# Minibinder substitutions at a site on bacterial phospholipase D

A loop tyrosine stood out at this site on bacterial phospholipase D, with side chains from both the second and third helices of a 67-residue minibinder gathered around it. Binding was never measured, and every structure and outcome described here was computed.

Target sequence: MRKLIFALTFAMVMPVMAGQPPEIVVGFSPSTSHDAQNNVLSIINSARHSLDVAAYLFTSKPIAIALLNARQRGVSVRVVADKKANSDRYTAATFLANHHIPVRLDGHYATMHNKFIVADRRSVETGSFNYTISADKHNAENALLIRNAPELAAKYQQEFNRLWNESRPLNHHD

Starting binder: MTESERIDRVVDKLFRIYRRARARLGDDPELENLVFVAYEDLLEENPEVKDESEARRRFFELVREAQ

Predicted structure:
């Protein structure tokens, strides 16, 4: 009786993963190549379907313009930001709302201190980097960019939706 | 020049831009866009101003006082 050899070839079962492996890049500021800000701009500029932004301080013109350009490409853009940090009239939040990007303000916490972006339900940018000139030029910051991570993106998307659903649309008359 | 004096120079310039823009635009949302862009341009042109929050606070004080 022979037998058995089933060998074995166990190696071929690995390809069940759909899609590309995650790509992870960190940027720090300050840097002469603006590495942290470029990670933020990169996730925005490469988005094809959706961008959900949770922000504490949001005053950066280049980041606000990148979001507007994404909207003009047909990307669905939403922003939730801390209410106290973004309550003044002449802000990035007001600029975005005036260009028809849905912006909501969250006043339910002492500080809604998130700084993250979910793109295409597959990629995340996160870290310490507020969306400000100071974060690029004057502060020590990190911005971690994680691409092709749909399970991680789903967790961040769930948190964004929780913040979004409790927040109120920007009232620019205030 | 001190940091506070550098901040005041930027804030005073922005407030002059605001007054001229408001005289032309009134309550048009374009006023908000113009002031936002002008403020960010002034900060880019004046990198020695490190305390962005204080500059913004002083500017908004001037705006509130003028209303």
């Amino acid at each position: 009786m022979r037998k058995l050899i089933f060998a074995l070839t166990f190696a071929m079962v690995m390809p069940v993963m759909a899609g590309q492996p995650p790509e992870i890049v960190v940027g720090f500021s300050p840097s002469t190549s603006h590495d942290a800000q470029n990670n933020v701009l990169s996730i925005i500029n490469s988005a094809r379907h959706s961008l959900d932004v949770a922000a504490y301080l949001f005053t950066s013109k280049p980041i606000a313009i990148a979001l507007l350009n994404a909207r003009q490409r047909g990307v669905s853009v939403r922003v939730v930001a801390d209410k106290k940090a973004n309550s003044d009239r002449y802000t990035a939040a007001t600029f975005l709302a005036n260009h028809h990007i849905p912006v909501r303000l969250d006043g339910h916490y002492a500080t809604m201190h998130n700084k993250f972006i979910v793109a295409d339900r597959r990629s995340v940018e996160t870290g310490s980097f507020n969306y400000t000139i100071s974060a690029d030029k004057h502060n020590a910051e990190n911005a971690l960019l994680i691409r092709n991570a749909p399970e991680l993106a789903a967790k961040y998307q769930q948190e964004f939706n929780r913040l979004w659903n409790e927040s109120r649309p920007l009232n620019h008359h205030d | 020049m001190t940091e506070s004096e550098r901040i005041d120079r930027v804030v005073d310039k922005l407030f002059r831009i605001y007054r001229r823009a408001r005289a032309r635009l009134g309550d048009d949302p374009e006023l908000e866009n113009l002031v936002f862009v002008a403020y960010e341009d002034l900060l880019e042109e004046n990198p020695e101003v490190k305390d962005e929050s204080e500059a913004r606070r002083r500017f908004f004080e001037l705006v509130r006082e003028a209303q």

In the starting model, binder helix 2 ran from target Asn98, past Tyr90 and Lys61, to Lys137, while helix 3 met target Thr59, Asp88, Tyr90 and Ser134. Each mutant was made from the incumbent, the best design up to that point, and compared with it.

## Helix 2 and the neighbouring face of helix 3

For Asn33→Val with Asp41→Glu, predicted target affinity was lower than for the starting design. Binder Asn33 had rested against target Phe95 and hydrogen-bonded to Asn98, and binder Asp41 had formed a salt bridge with target Lys61. The mutant could not be placed reliably, so its contacts were unknown. A valine side chain cannot hydrogen-bond, but either substitution could have been responsible.

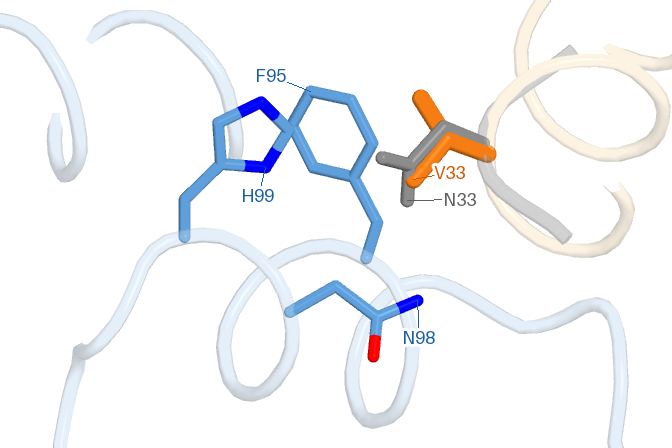
Asn33→Val, overlaid on the earlier design's pose, with the old side chain in gray, the new one in orange, and target Phe95, Asn98 and His99 in blue. The close-ups each come from a single predicted structure, whose polar contacts are dashed; the discussion ignores those that don't recur across predictions.

Next to the starting design, the Tyr39→Arg mutant was predicted to bind far better, and it became the incumbent. The tyrosine, on helix 2, had made no lasting contact. Arginine formed a salt bridge with target Asp88, hydrogen-bonded to the backbone of Tyr90 and lay against that residue. Its long, positively charged side chain probably suited a loop offering both a carboxylate and a backbone acceptor.

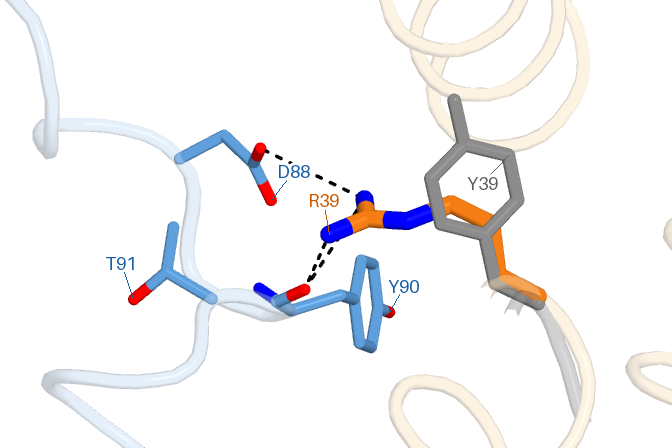
Tyr39→Arg beside target Asp88, Tyr90 and Thr91.

As for Arg56→Leu on helix 3, the binder ended up with far worse predicted binding. Arginine had touched target Thr59 and hydrogen-bonded to it, whereas leucine found no stable partner. Binder Glu40 also lost contact with target Thr59. A shorter, nonpolar side chain seemed poorly matched to this polar patch.

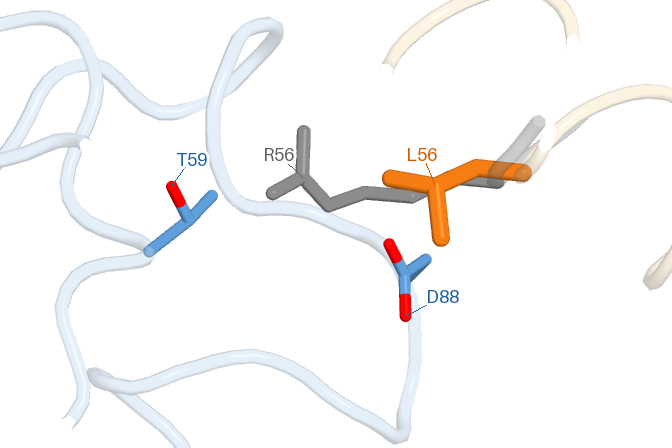
Arg56→Leu with target Thr59 and Asp88.

Against the incumbent, the mutant combining Val37→Met and Arg39→Gln roughly tied on predicted affinity and was not kept. Methionine retained valine's contact with target Lys61 and also reached Phe95. Glutamine preserved the hydrogen bond to the target Tyr90 backbone but gave up the packing there and the salt bridge to Asp88. The hydrogen bond may have been what mattered most, or a gain at position 37 may have offset a loss at 39.

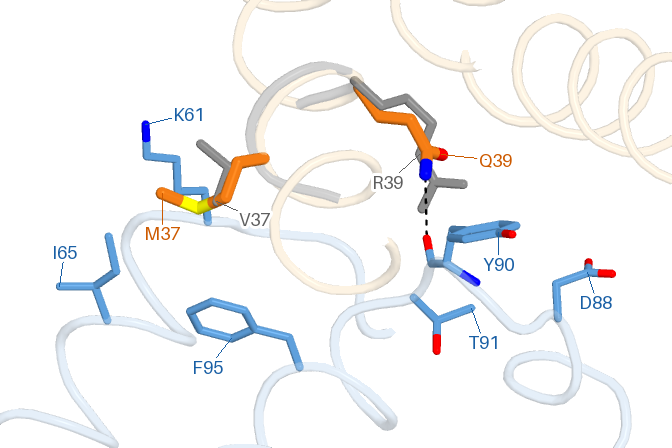
Arg39→Gln and Val37→Met among target Lys61, Asp88, Tyr90 and Phe95.

With Arg39→Lys in place, modelled binding was weaker than for the incumbent. Lysine only grazed target Tyr90, making neither the backbone hydrogen bond nor the salt bridge to Asp88. Positive charge alone appeared insufficient, perhaps because arginine's flat guanidinium group reaches farther and spreads its hydrogen-bond donors more widely.

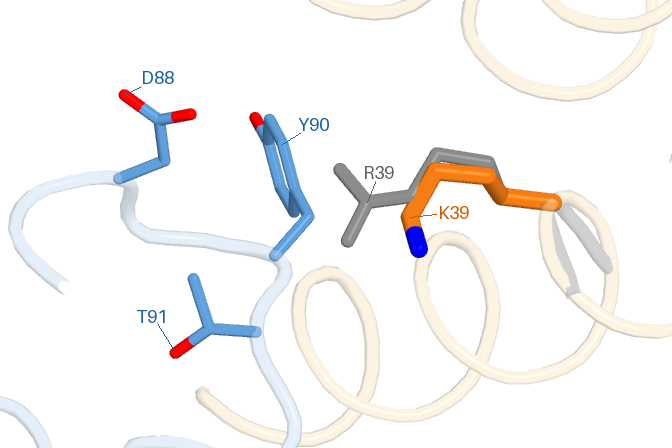
Arg39→Lys facing target Asp88, Tyr90 and Thr91.

For Arg39→His with Lys50→Gln, computed affinity was lower than the incumbent's. Histidine held none of arginine's contacts with target Asp88 and Tyr90, while glutamine, in the binder loop before helix 3, lay against target His138 as lysine had. This pointed to the short histidine as the likelier cause, although the two substitutions were not separated.

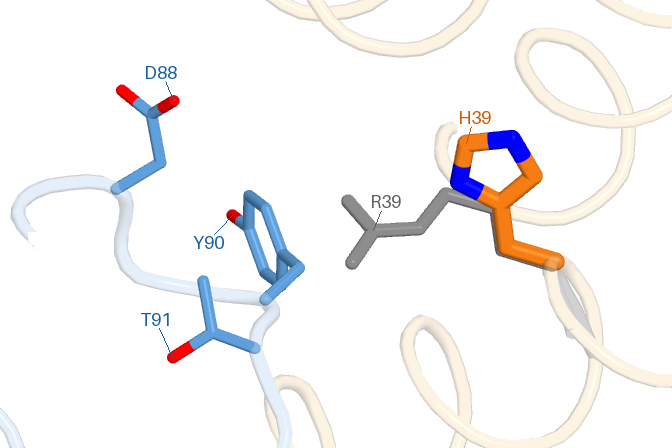
Arg39→His near target Asp88, Tyr90 and Thr91.

## Helix 3 beside target Asp88

Compared with the incumbent, the Phe60→Val mutant was predicted to bind better, and the substitution was carried forward. In the incumbent, phenylalanine had only brushed target Tyr90. Valine settled against target Asp88, and the backbone of binder Val49 gained a hydrogen bond to target His138. Removing a bulky, little-used ring may have let helix 3 sit more comfortably.

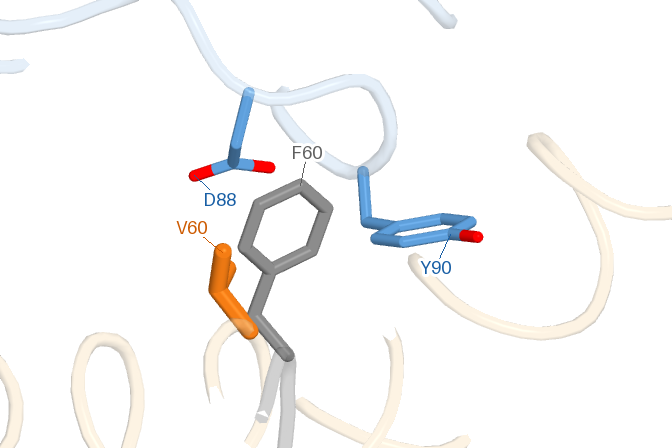
Phe60→Val with target Asp88 and Tyr90.

Arg56→His left the binder with worse predicted binding. In the new incumbent, Arg56 had formed a salt bridge with target Asp88 and a hydrogen bond to the backbone of Ala85. Histidine still touched target Asp88 and hydrogen-bonded to it, but lost the link to Ala85. Being shorter and mostly uncharged, it was probably only a partial replacement.

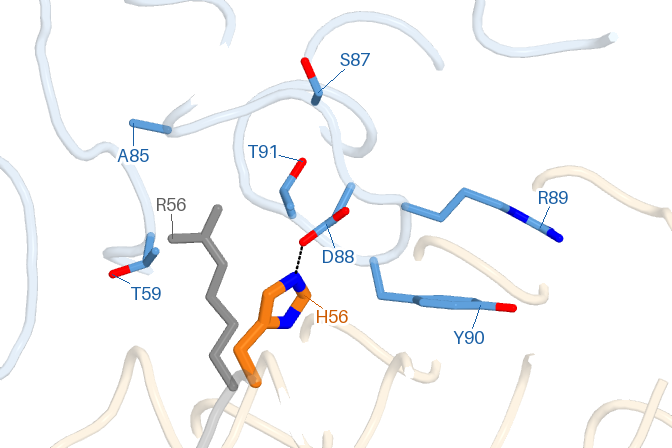
Arg56→His amid target Thr59, Ala85, Asp88 and Tyr90.

## The start and middle of helix 2

Against the incumbent, the Glu32→Ala mutant won on predicted affinity and took its place. Glutamate had looked well connected, with a salt bridge to target Arg89, a hydrogen bond to Asn98 and packing against Arg89, Tyr90 and Thr94. Alanine simply rested on target Tyr90, so the contacts did not explain the gain. Possibly the polar bonds had not repaid the cost of stripping water from a carboxylate, and alanine also favors helix formation.

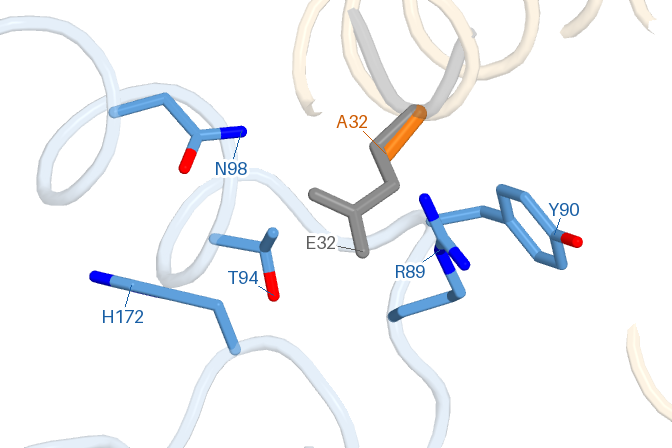
Glu32→Ala beside target Arg89, Tyr90, Thr94 and Asn98.

With Ala32→Tyr in place, binding was predicted to be far weaker than for the incumbent. Tyrosine kept the contact with target Tyr90 and added packing and a hydrogen bond with Arg89. Elsewhere, however, binder Arg56 lost its bonds to target Ala85 and Asp88. The large ring may have shifted the binder, gaining local contacts at the expense of distant ones.

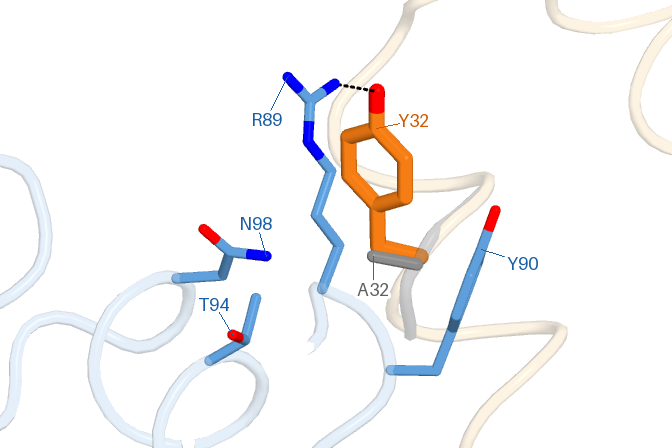
Ala32→Tyr with target Arg89, Tyr90, Thr94 and Asn98.

For Phe36→Trp, modelled affinity was far lower than the incumbent's. Phenylalanine had nestled among target Thr59, Lys61, Tyr90, Thr91, Ala92 and Phe95. Tryptophan kept most of these neighbours but exchanged Thr59 for Ala64, and binder Glu40 came away from target Lys61. The hollow appeared to be sized for a phenyl ring, accepting the larger indole only with some rearrangement.

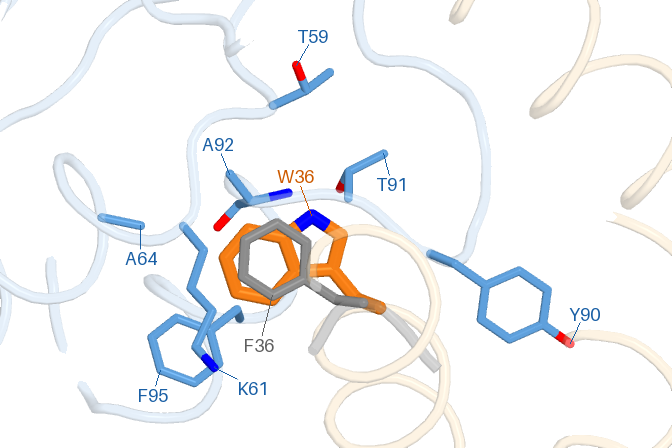
Phe36→Trp surrounded by target Thr59, Lys61, Ala64, Tyr90, Thr91, Ala92 and Phe95.

## The two ends of the interface

Next to the incumbent, the Asp28→Thr mutant was expected to bind about equally well, and it was not adopted. Aspartate, in the loop before helix 2, had made only glancing contact with target Arg89. Threonine hydrogen-bonded to that arginine through its own backbone, and binder Asp27 gained a salt bridge to it. Hydrogen bonds to target Ser134 and Ala85 were lost, which may have cancelled any benefit.

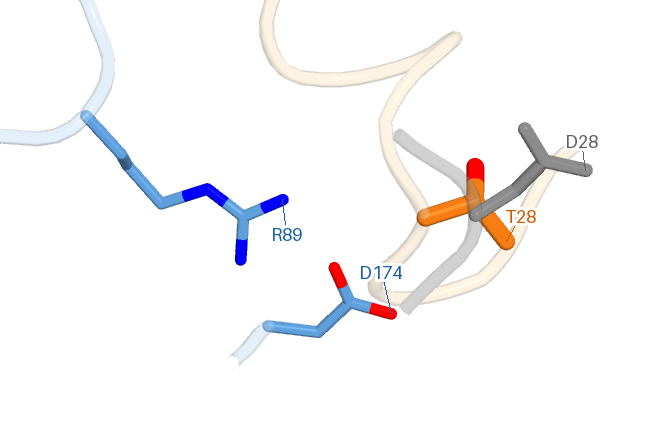
Asp28→Thr near target Arg89 and Asp174.

As for Glu52→Tyr on helix 3, the binder ended up binding worse in the prediction. Glutamate had touched target Ile133 and Ser134 and hydrogen-bonded to both the side chain and backbone of the serine. Tyrosine lay against target Ile133 and His138 without those bonds, and binder Lys50 lost its hold on target Ser134 and His138. This spot seemed to prefer a compact hydrogen-bond acceptor group to an aromatic ring.

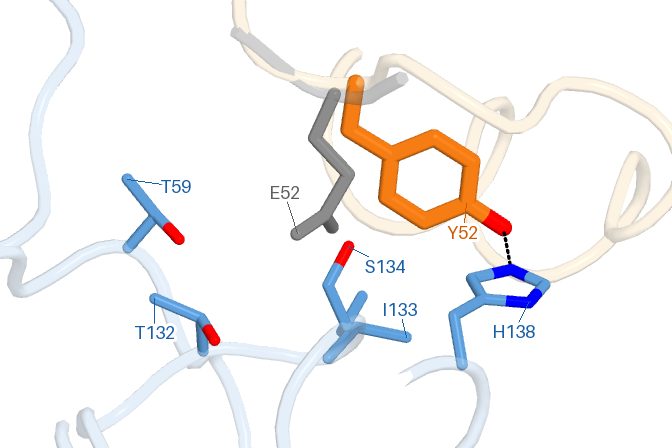
Glu52→Tyr beside target Thr59, Ile133, Ser134 and His138.

Against the incumbent, the Asn33→Gln mutant lost heavily on predicted affinity. Asparagine had fitted against target Phe95 and Asn98, hydrogen-bonding to the latter. No trustworthy arrangement emerged for the mutant, leaving no new contacts to inspect. Because glutamine carries the same amide one carbon farther out, the result suggested a tight limit on length.

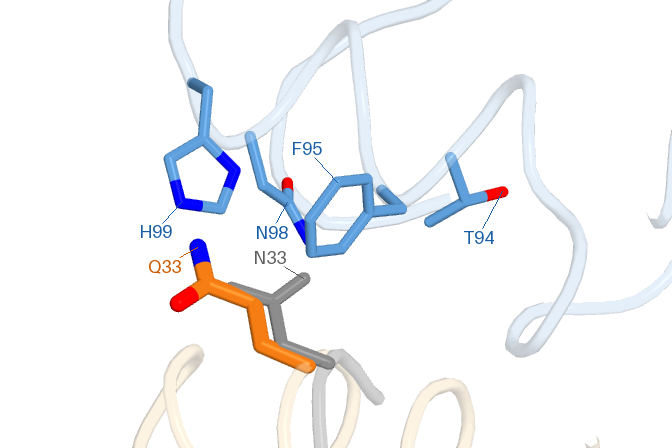
Asn33→Gln with target Thr94, Phe95, Asn98 and His99.

With Pro47→Leu and Val49→Thr in the loop between helices 2 and 3, computed binding was far weaker than for the incumbent. Both original residues had hydrogen-bonded to target His138 through their backbones. Leucine made no persistent contact, although threonine bonded to target His138 and touched Ser134. Farther away, binder Phe36 and Glu40 lost contact with target Thr59. Losing proline's rigidity might have changed how the helices were presented, but neither substitution was tested alone.

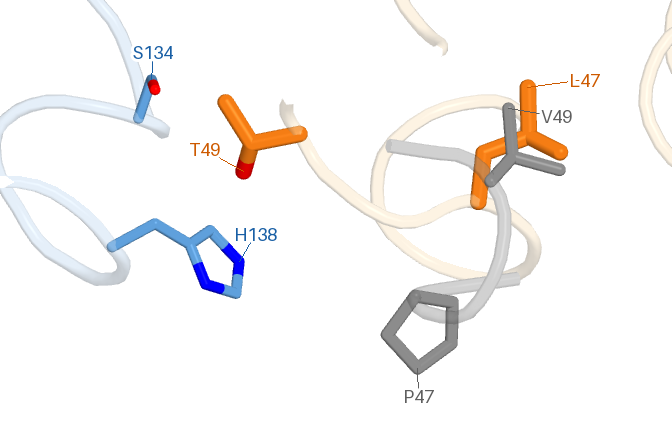
Val49→Thr and Pro47→Leu near target Ser134 and His138, with the old binder overlaid on the new pose.

## Across the paired helices

For Arg56→Pro, predicted affinity was far lower than the incumbent's. Arginine had engaged target Thr59, the Ala85 backbone and Asp88, whereas proline scarcely reached Asp88. Proline may also have distorted helix 3, though the leucine and histidine results suggested that losing arginine was costly in itself.

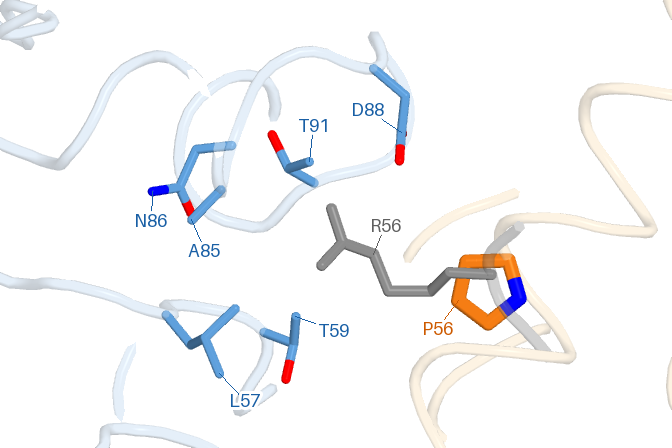
Arg56→Pro among target Leu57, Thr59, Ala85 and Asp88.

Set beside the incumbent, the mutant carrying Val37→Leu and Ser53→Gln was predicted to bind better, and both substitutions were kept. Valine had only skimmed target Lys61 and Phe95, and the longer leucine packed against both. On helix 3, glutamine reached target Leu57, where serine had had no regular partner. Either or both may have helped by filling spare room, even though the binder loop lost hydrogen bonds to target Ser134 and His138.

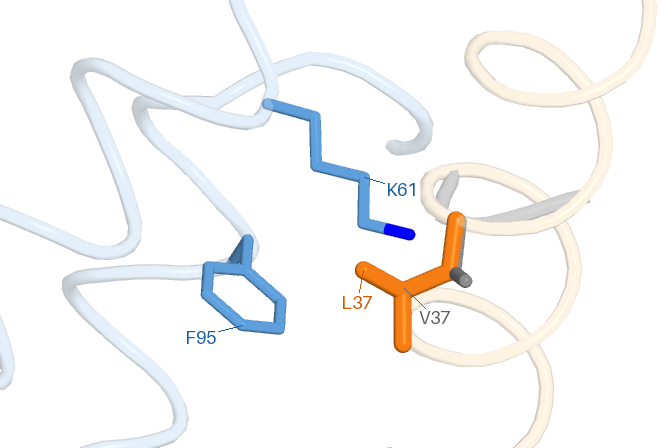
Val37→Leu with target Lys61 and Phe95.

Asn33→Gln together with Val63→Tyr left the binder with far worse predicted binding. Glutamine stayed against target Phe95 but hydrogen-bonded to His99 instead of Asn98. Tyrosine, on helix 3, leaned on target Tyr90, which valine had hardly reached, while binder Phe36 and Glu40 lost contact with target Thr59. The earlier result for Asn33→Gln alone made it the likelier cause, and the effect of Val63→Tyr remained unknown.

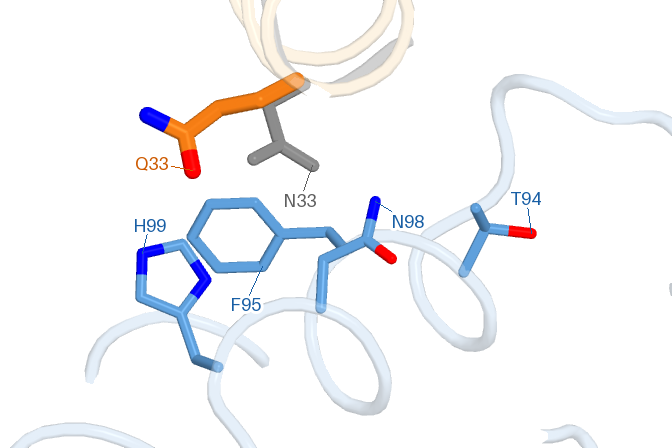
Asn33→Gln facing target Thr94, Phe95, Asn98 and His99.

## The whole interface

The best design carried Glu32→Ala, Val37→Leu, Tyr39→Arg, Ser53→Gln and Phe60→Val. It was predicted to bind far better than the starting design, and its interface was modelled with confidence.

Final binder: MTESERIDRVVDKLFRIYRRARARLGDDPELANLVFLAREDLLEENPEVKDEQEARRRFVELVREAQ

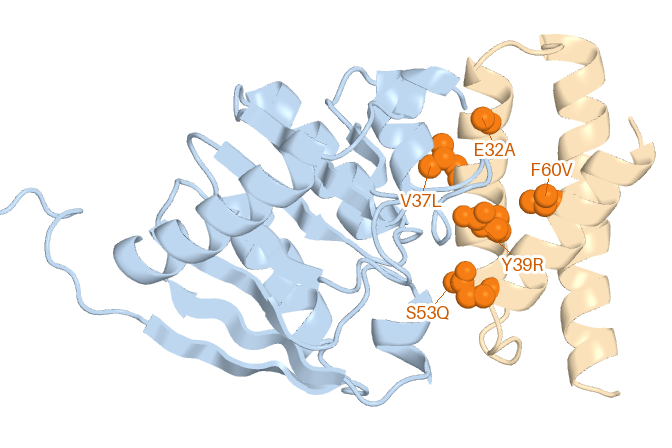
The final complex, with the target in pale blue, the binder in pale orange and the side chains that differ from the start as orange spheres.

On binder helix 2, the predictions favored phenylalanine at 36, in the hollow between target Lys61, Tyr90 and Phe95, with a short asparagine at 33 for target Asn98 and a small alanine at 32. Position 39 did best with a long side chain able to hydrogen-bond to the target Tyr90 backbone. Arginine kept that bond in the final design, whereas its salt bridge to target Asp88 came and went between models.

On helix 3, they favored glutamate at 52 for target Ser134, arginine at 56 for target Thr59, Ala85 and Asp88, and a compact valine at 60. Binder Leu37 and Gln53 were supported only as a pair. Binder Asp41 and Glu44 retained salt bridges to target Lys61 and Lys137, but their contributions were never isolated.

The predictions argued against tyrosine at binder positions 32 and 52, tryptophan at 36, a longer amide at 33, lysine or tyrosine (and probably histidine) at 39, every replacement tried for Arg56, and the joint change of Pro47 and Val49. Overall, they favored side chains of suitable reach over those that added a local contact while unsettling others.